Interviewer: The target is the 2,3-diphosphoglycerate-dependent phosphoglycerate mutase of Betaproteobacteria, and its site is formed mostly by helices and loops.

The target sequence is: MKLIFLRHGESEYNLLGRCNADPVVAVPLTPLGRRQAEAAAGRLRDLPIRRMYVSRLQRAQETAAIVNASHGARIHVDTRLDDRNTGFEGLQVKDYLRAMRGAPDPYGWKAPTGESYREMVARAHAFLEDLSRLDEPAVLVVTHHEVLQAVAGHFQGLSLTQMWQVWVGNGEILEFGSG

The starting minibinder, of 94 residues, is: MSEEEIMERLKEKAKSLSEEQKKLYKKFSKKFYKGIKKQLKSGGELDVDLEDLDNGEYNVAFKALKDLTNILASQGILTDENAFDIFTYIKAKV

How should we read the comparisons?

Designer: Every structure and every shift in binding is computed, and no measurement confirms them. Each candidate is compared with its parent, the best design so far.

Interviewer: What does Y89D do?

Designer: Tyr89, in binder helix 4, has no lasting contact with the target. With aspartate, predicted affinity rises sharply, and this candidate becomes the parent. Asp89 forms a salt bridge with target Arg101, and that charge pairing probably explains the gain.

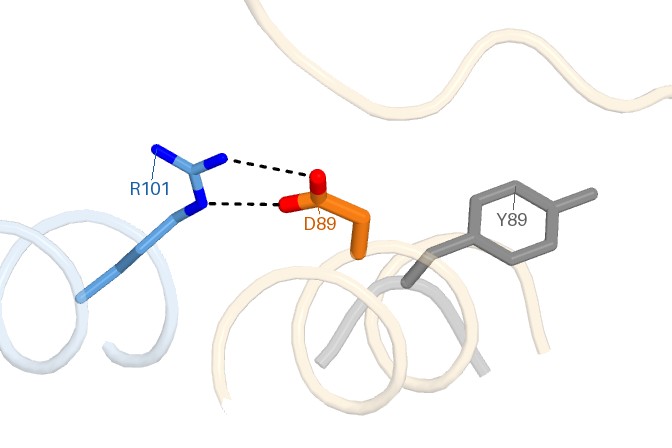
Y89D beside target Arg101, with the old side chain gray, the new one orange and the target blue. In every panel, a dashed line is a polar contact in that particular model; the discussion ignores those that don't recur across predictions.

Interviewer: And F84W, in the same helix?

Designer: Phe84 nestles among target Met100, Arg101, Pro106, Tyr107 and Trp164. Predicted binding is greatly reduced. Tryptophan keeps those neighbors and adds a hydrogen bond to Tyr107, but its larger ring may fit the pocket poorly.

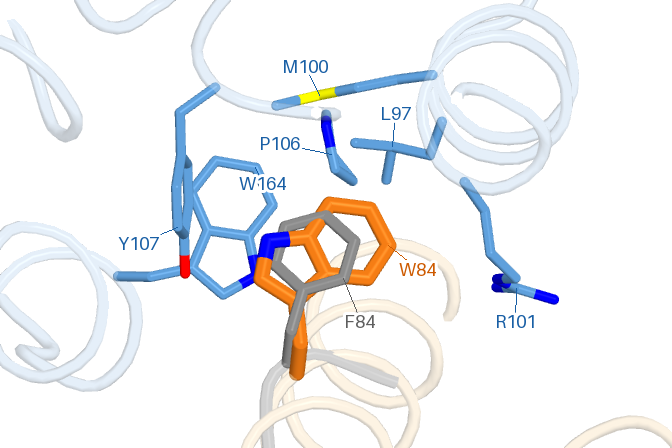
F84W among target Met100, Arg101, Pro106, Tyr107 and Trp164.

Interviewer: What about F84P/T88I?

Designer: Phe84 fills that pocket, while binder Thr88 lies against target Leu97 and Arg101 and hydrogen-bonds to Trp164. The candidate is far inferior by the score and has no reliable docked position. Proline may disturb the helix, and isoleucine lacks threonine's hydroxyl, but their effects cannot be separated.

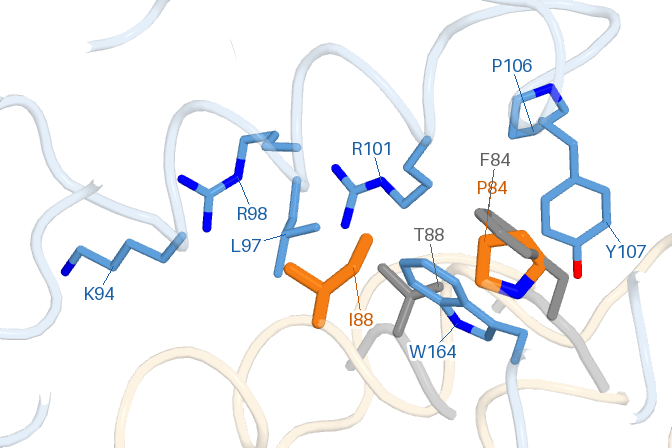
F84P/T88I near target Leu97, Arg101, Tyr107 and Trp164.

Interviewer: How does Q39N fare, in helix 2?

Designer: Gln39 only grazes target Arg101. Predicted affinity falls. The shorter asparagine makes no stable contact, and binder Glu45 loses its salt bridge to target Arg98, so the effect may be indirect.

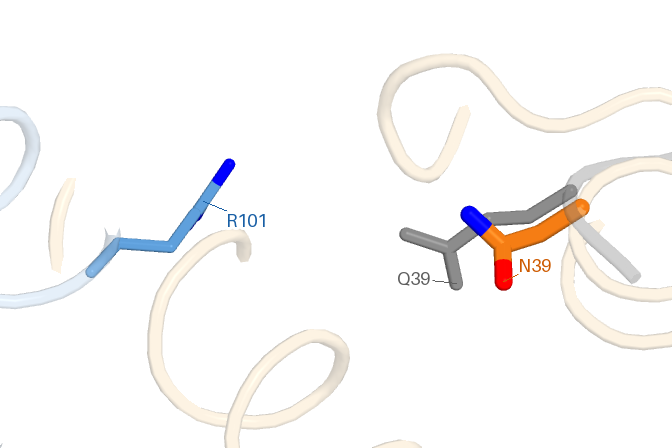
Q39N near target Arg101.

Interviewer: What happens with D85Q?

Designer: Asp85, in helix 4, rests against target Arg101 and forms a salt bridge with it. Predicted binding is improved, and the mutation joins Y89D in the parent. Gln85 keeps the packing without the bridge. With binder Asp89 already pairing with that arginine, a second negative charge nearby may be more burden than help.

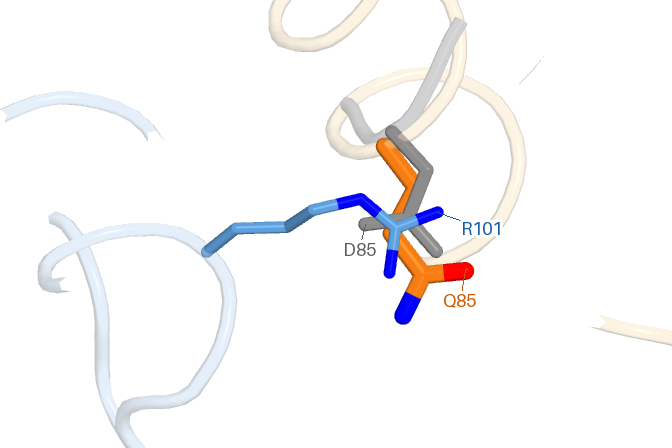
D85Q beside target Arg101.

Interviewer: And D49E?

Designer: Asp49 sits in a binder loop, with no regular target partner. Predicted binding is essentially unchanged, so the parent stays. Glutamate keeps the charge and finds no partner either.

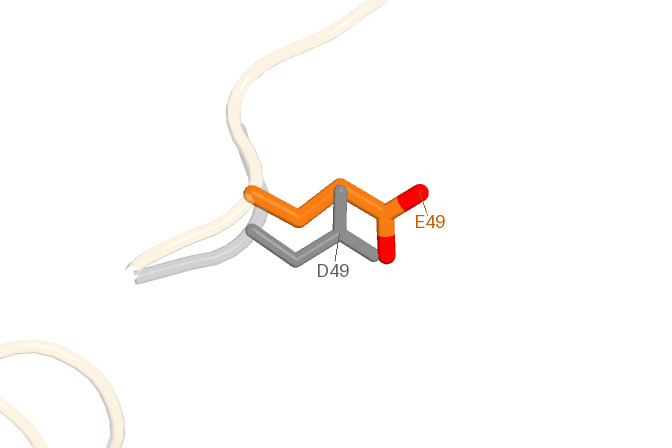
D49E, with no target residue close enough to draw.

Interviewer: What does F62L do in helix 3?

Designer: Phe62 leans on target Trp167. The candidate is inferior by the score. Leucine still touches Trp167, and binder Lys66 gains a hydrogen bond to the backbone of target Gln165, but an aromatic ring probably covers the flat tryptophan better.

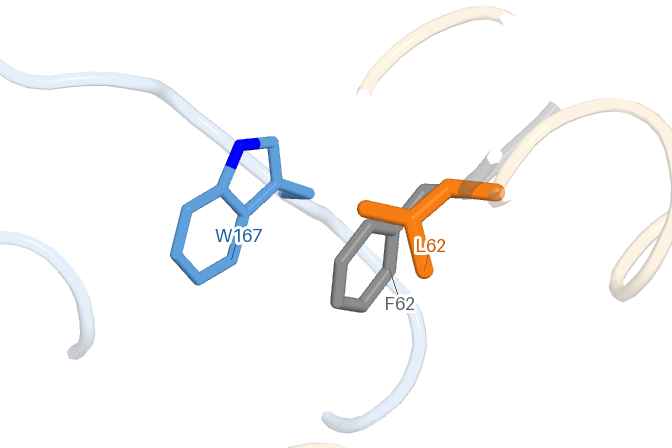
F62L beside target Trp167.

Interviewer: And T88Y?

Designer: Thr88 contacts target Leu97 and Arg101 and hydrogen-bonds to Trp164. Predicted affinity falls steeply, and the binder cannot be placed with confidence. Tyrosine is probably too bulky for this spot.

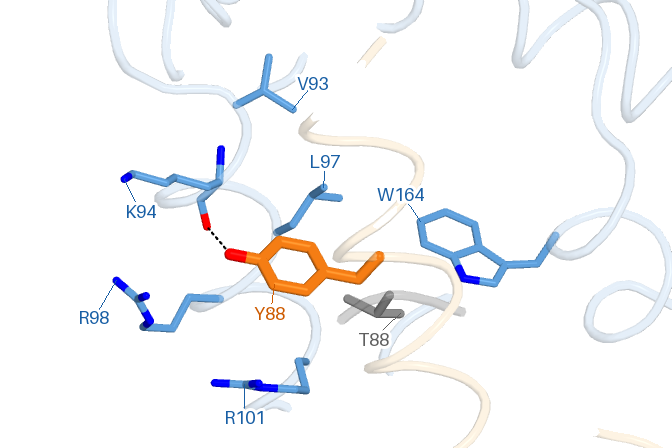
T88Y among target Lys94, Leu97, Arg98, Arg101 and Trp164.

Interviewer: What about its neighbor, with F87M?

Designer: Phe87 lies against target Gln165. Predicted binding is reduced. Methionine touches both Trp164 and Gln165 on the target, and binder Lys66 and Thr69 gain contacts with Gln165, while binder Asp80 leaves target Thr161. A flexible chain may support this patch less well than a rigid ring.

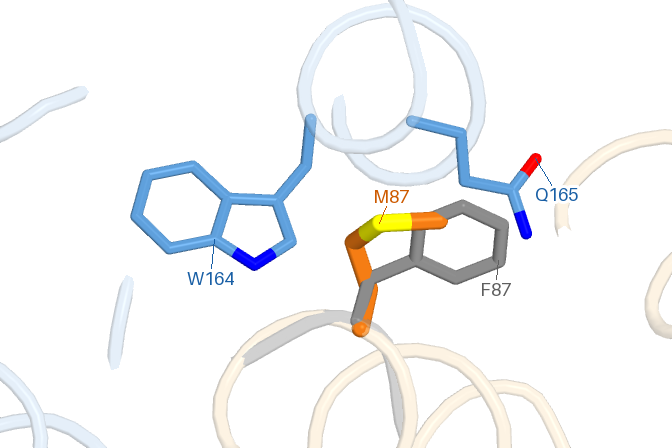
F87M beside target Trp164 and Gln165.

Interviewer: How does D80V compare?

Designer: Asp80, in helix 4, touches target Thr161. The candidate is about level by the score and is not kept. Valine makes the same contact, which suggests that charge matters little here.

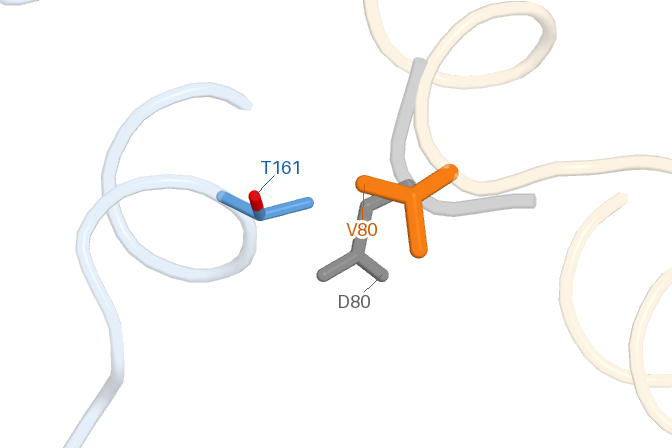
D80V beside target Thr161.

Interviewer: And K66N?

Designer: Lys66, in helix 3, just brushes target Gln165. Predicted affinity holds about steady, leaving the parent in place. Asparagine hydrogen-bonds to the Gln165 backbone, perhaps merely replacing a bond to water.

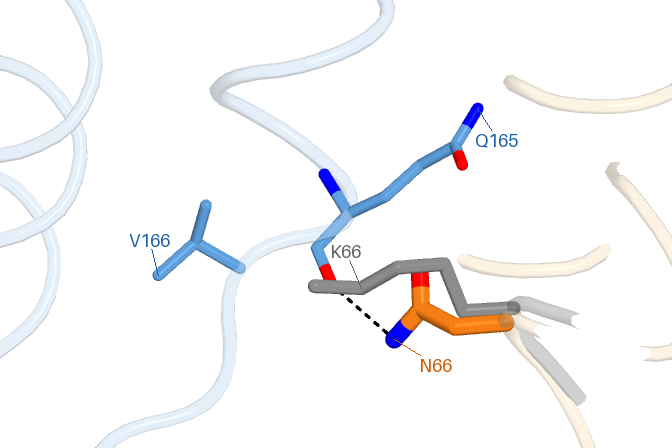
K66N near target Gln165 and Val166.

Interviewer: What comes of D49E/Y58K?

Designer: Asp49 has no settled contact, while Tyr58, in helix 3, rests on target Trp167. Predicted affinity rises, and both mutations enter the parent. Glu49 remains unengaged, and Lys58 lies against Trp167. Since D49E alone is neutral, Y58K is the likelier cause, although the contacts do not show why.

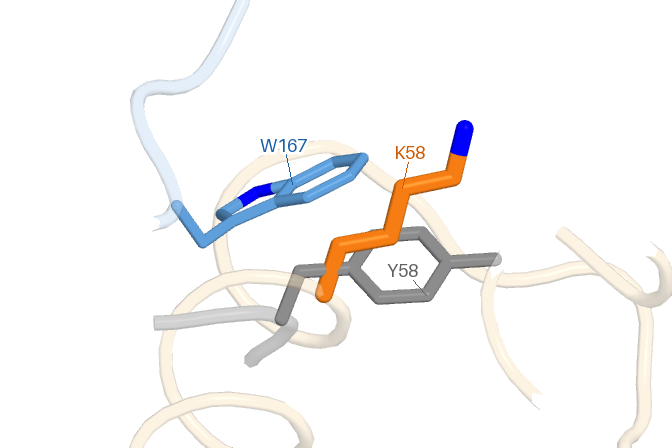
Y58K beside target Trp167.

Interviewer: What does F62D do to this parent?

Designer: Phe62 still meets target Trp167, and with aspartate there, predicted binding is reduced. Asp62 keeps that contact, but the binder shifts. Its Leu50 reaches Trp167, and its Lys58 bonds to the Trp167 backbone and target Glu172. Meanwhile binder Gly44, Asn55 and Asn59 lose contacts with target Arg101, Gly169 and Glu172, respectively. The ring may help to seat helix 3.

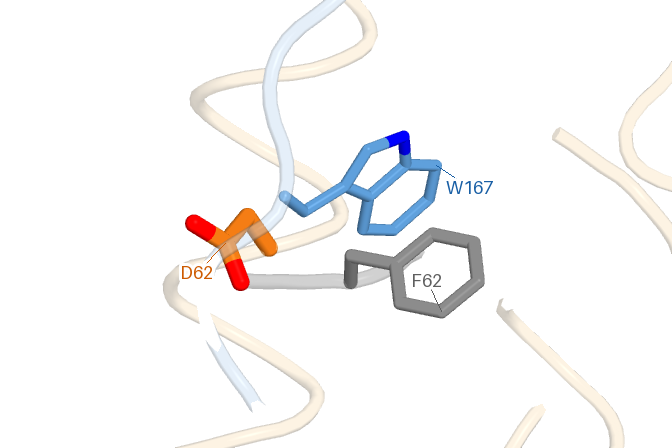
F62D beside target Trp167.

Interviewer: And F84D/Q85Y?

Designer: Phe84 occupies the target pocket around Tyr107 and Trp164, and Gln85 adjoins target Arg101. Predicted affinity falls a long way, and no dependable arrangement emerges. Burying a charge in a largely nonpolar pocket is a plausible cause, but the tyrosine could also contribute.

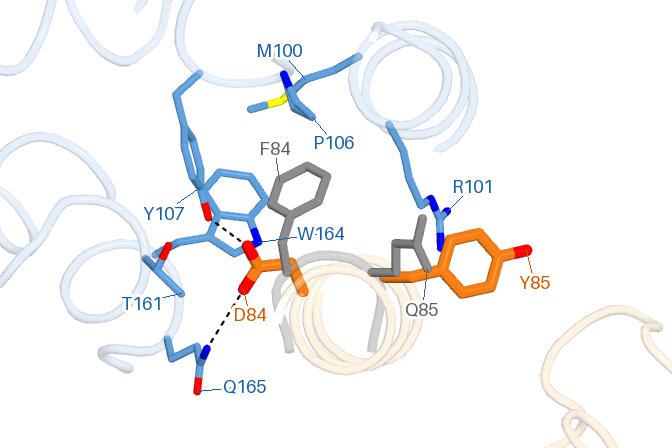
F84D/Q85Y near target Met100, Arg101, Pro106, Tyr107 and Trp164.

Interviewer: How about F62E?

Designer: This replaces the ring lying on target Trp167, and the result is inferior by the score. Glu62 touches Trp167 and hydrogen-bonds to its backbone. Binder Ala61, Leu65 and Lys66 gain contacts, while Gly44, Lys58 and Asp80 lose theirs. The polar bond apparently cannot replace aromatic packing.

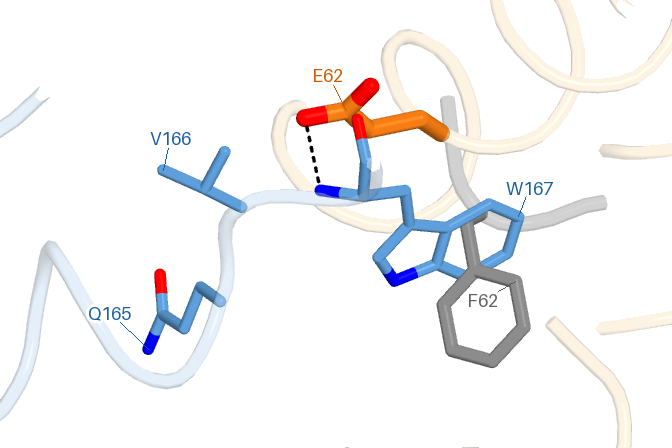
F62E near target Gln165, Val166 and Trp167.

Interviewer: What happens with E45Q?

Designer: Glu45, in a binder loop, forms a salt bridge with target Arg98. Predicted binding is about unchanged, so glutamate stays. Glutamine only skims target Arg98 and Arg101, suggesting that this bridge is worth little and is unlikely to explain the Q39N result by itself.

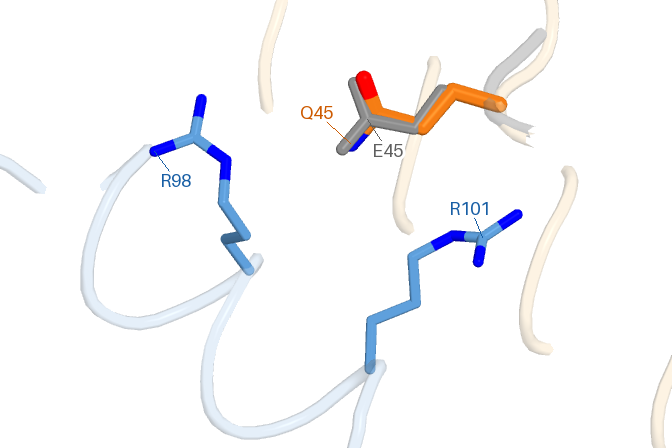
E45Q near target Arg98 and Arg101.

Interviewer: And K58R?

Designer: Lys58 lies along target Trp167. By the score, the candidate is comparable to the parent, which is retained. Arginine keeps the contact, so either long, positive side chain seems to serve.

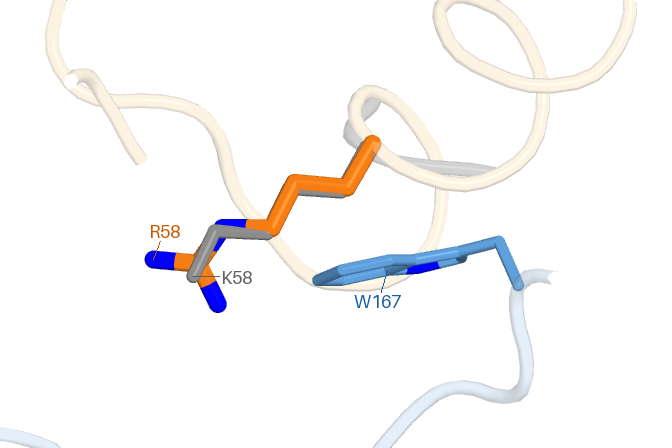
K58R beside target Trp167.

Interviewer: What does F62R do?

Designer: Phe62 sits against target Trp167. With arginine, predicted affinity falls sharply. Arg62 still touches Trp167, and binder Lys91 reaches target Leu97. However, binder Lys58 comes off Trp167, and binder Asn55 loses target Gly169 and Asn170. A long, positive side chain near Lys58 may unsettle this face of the helix.

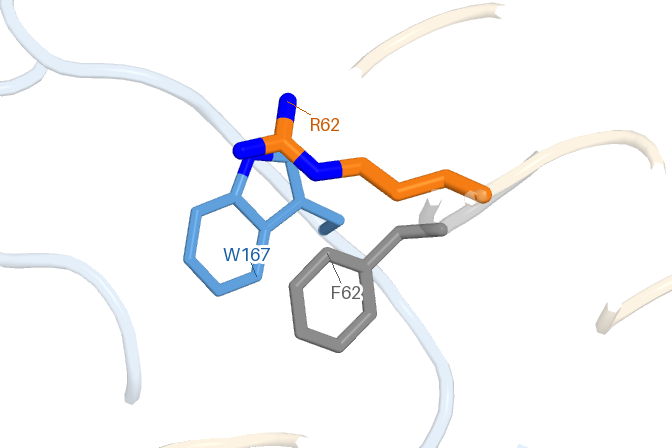
F62R beside target Trp167.

Interviewer: Which design comes out best overall?

Designer: The one carrying D49E/Y58K/D85Q/Y89D. It is far superior to the start by the score, and its interface is predicted with confidence.

Its sequence is: MSEEEIMERLKEKAKSLSEEQKKLYKKFSKKFYKGIKKQLKSGGELDVELEDLDNGEKNVAFKALKDLTNILASQGILTDENAFQIFTDIKAKV

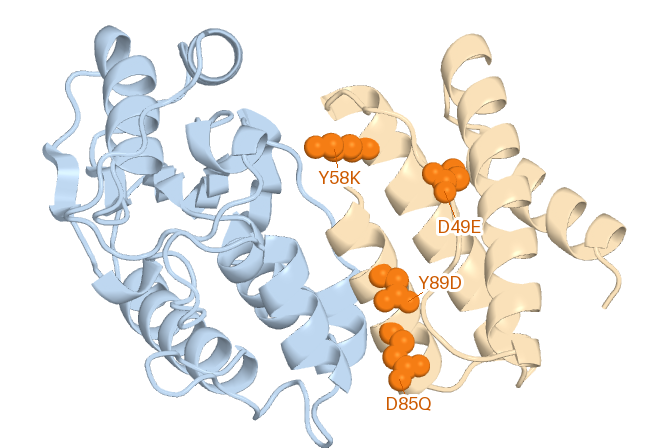
The whole final complex, with the target pale blue, the binder pale orange and the side chains of D49E/Y58K/D85Q/Y89D as orange spheres.

Interviewer: So what does this target want from a binder?

Designer: On binder helix 4, the predictions favor Phe84 in the pocket by target Tyr107 and Trp164, a small Thr88 bonding to Trp164, and Phe87 against target Gln165. Around target Arg101, they favor a negative Asp89 with a neutral Gln85, and keeping Gln39 in helix 2.

On helix 3, they favor Phe62 against target Trp167, with lysine or arginine at 58 alongside. Binder Asn55 and Asn59 supply hydrogen bonds, though no candidate varies them. Binder positions 45, 49, 66 and 80 tolerate the substitutions tried.

The predictions argue against a larger ring at 84, bulk at 88, methionine at 87, and leucine or either charge at 62. An added hydrogen bond does not make up for replacing Phe62 or Phe84.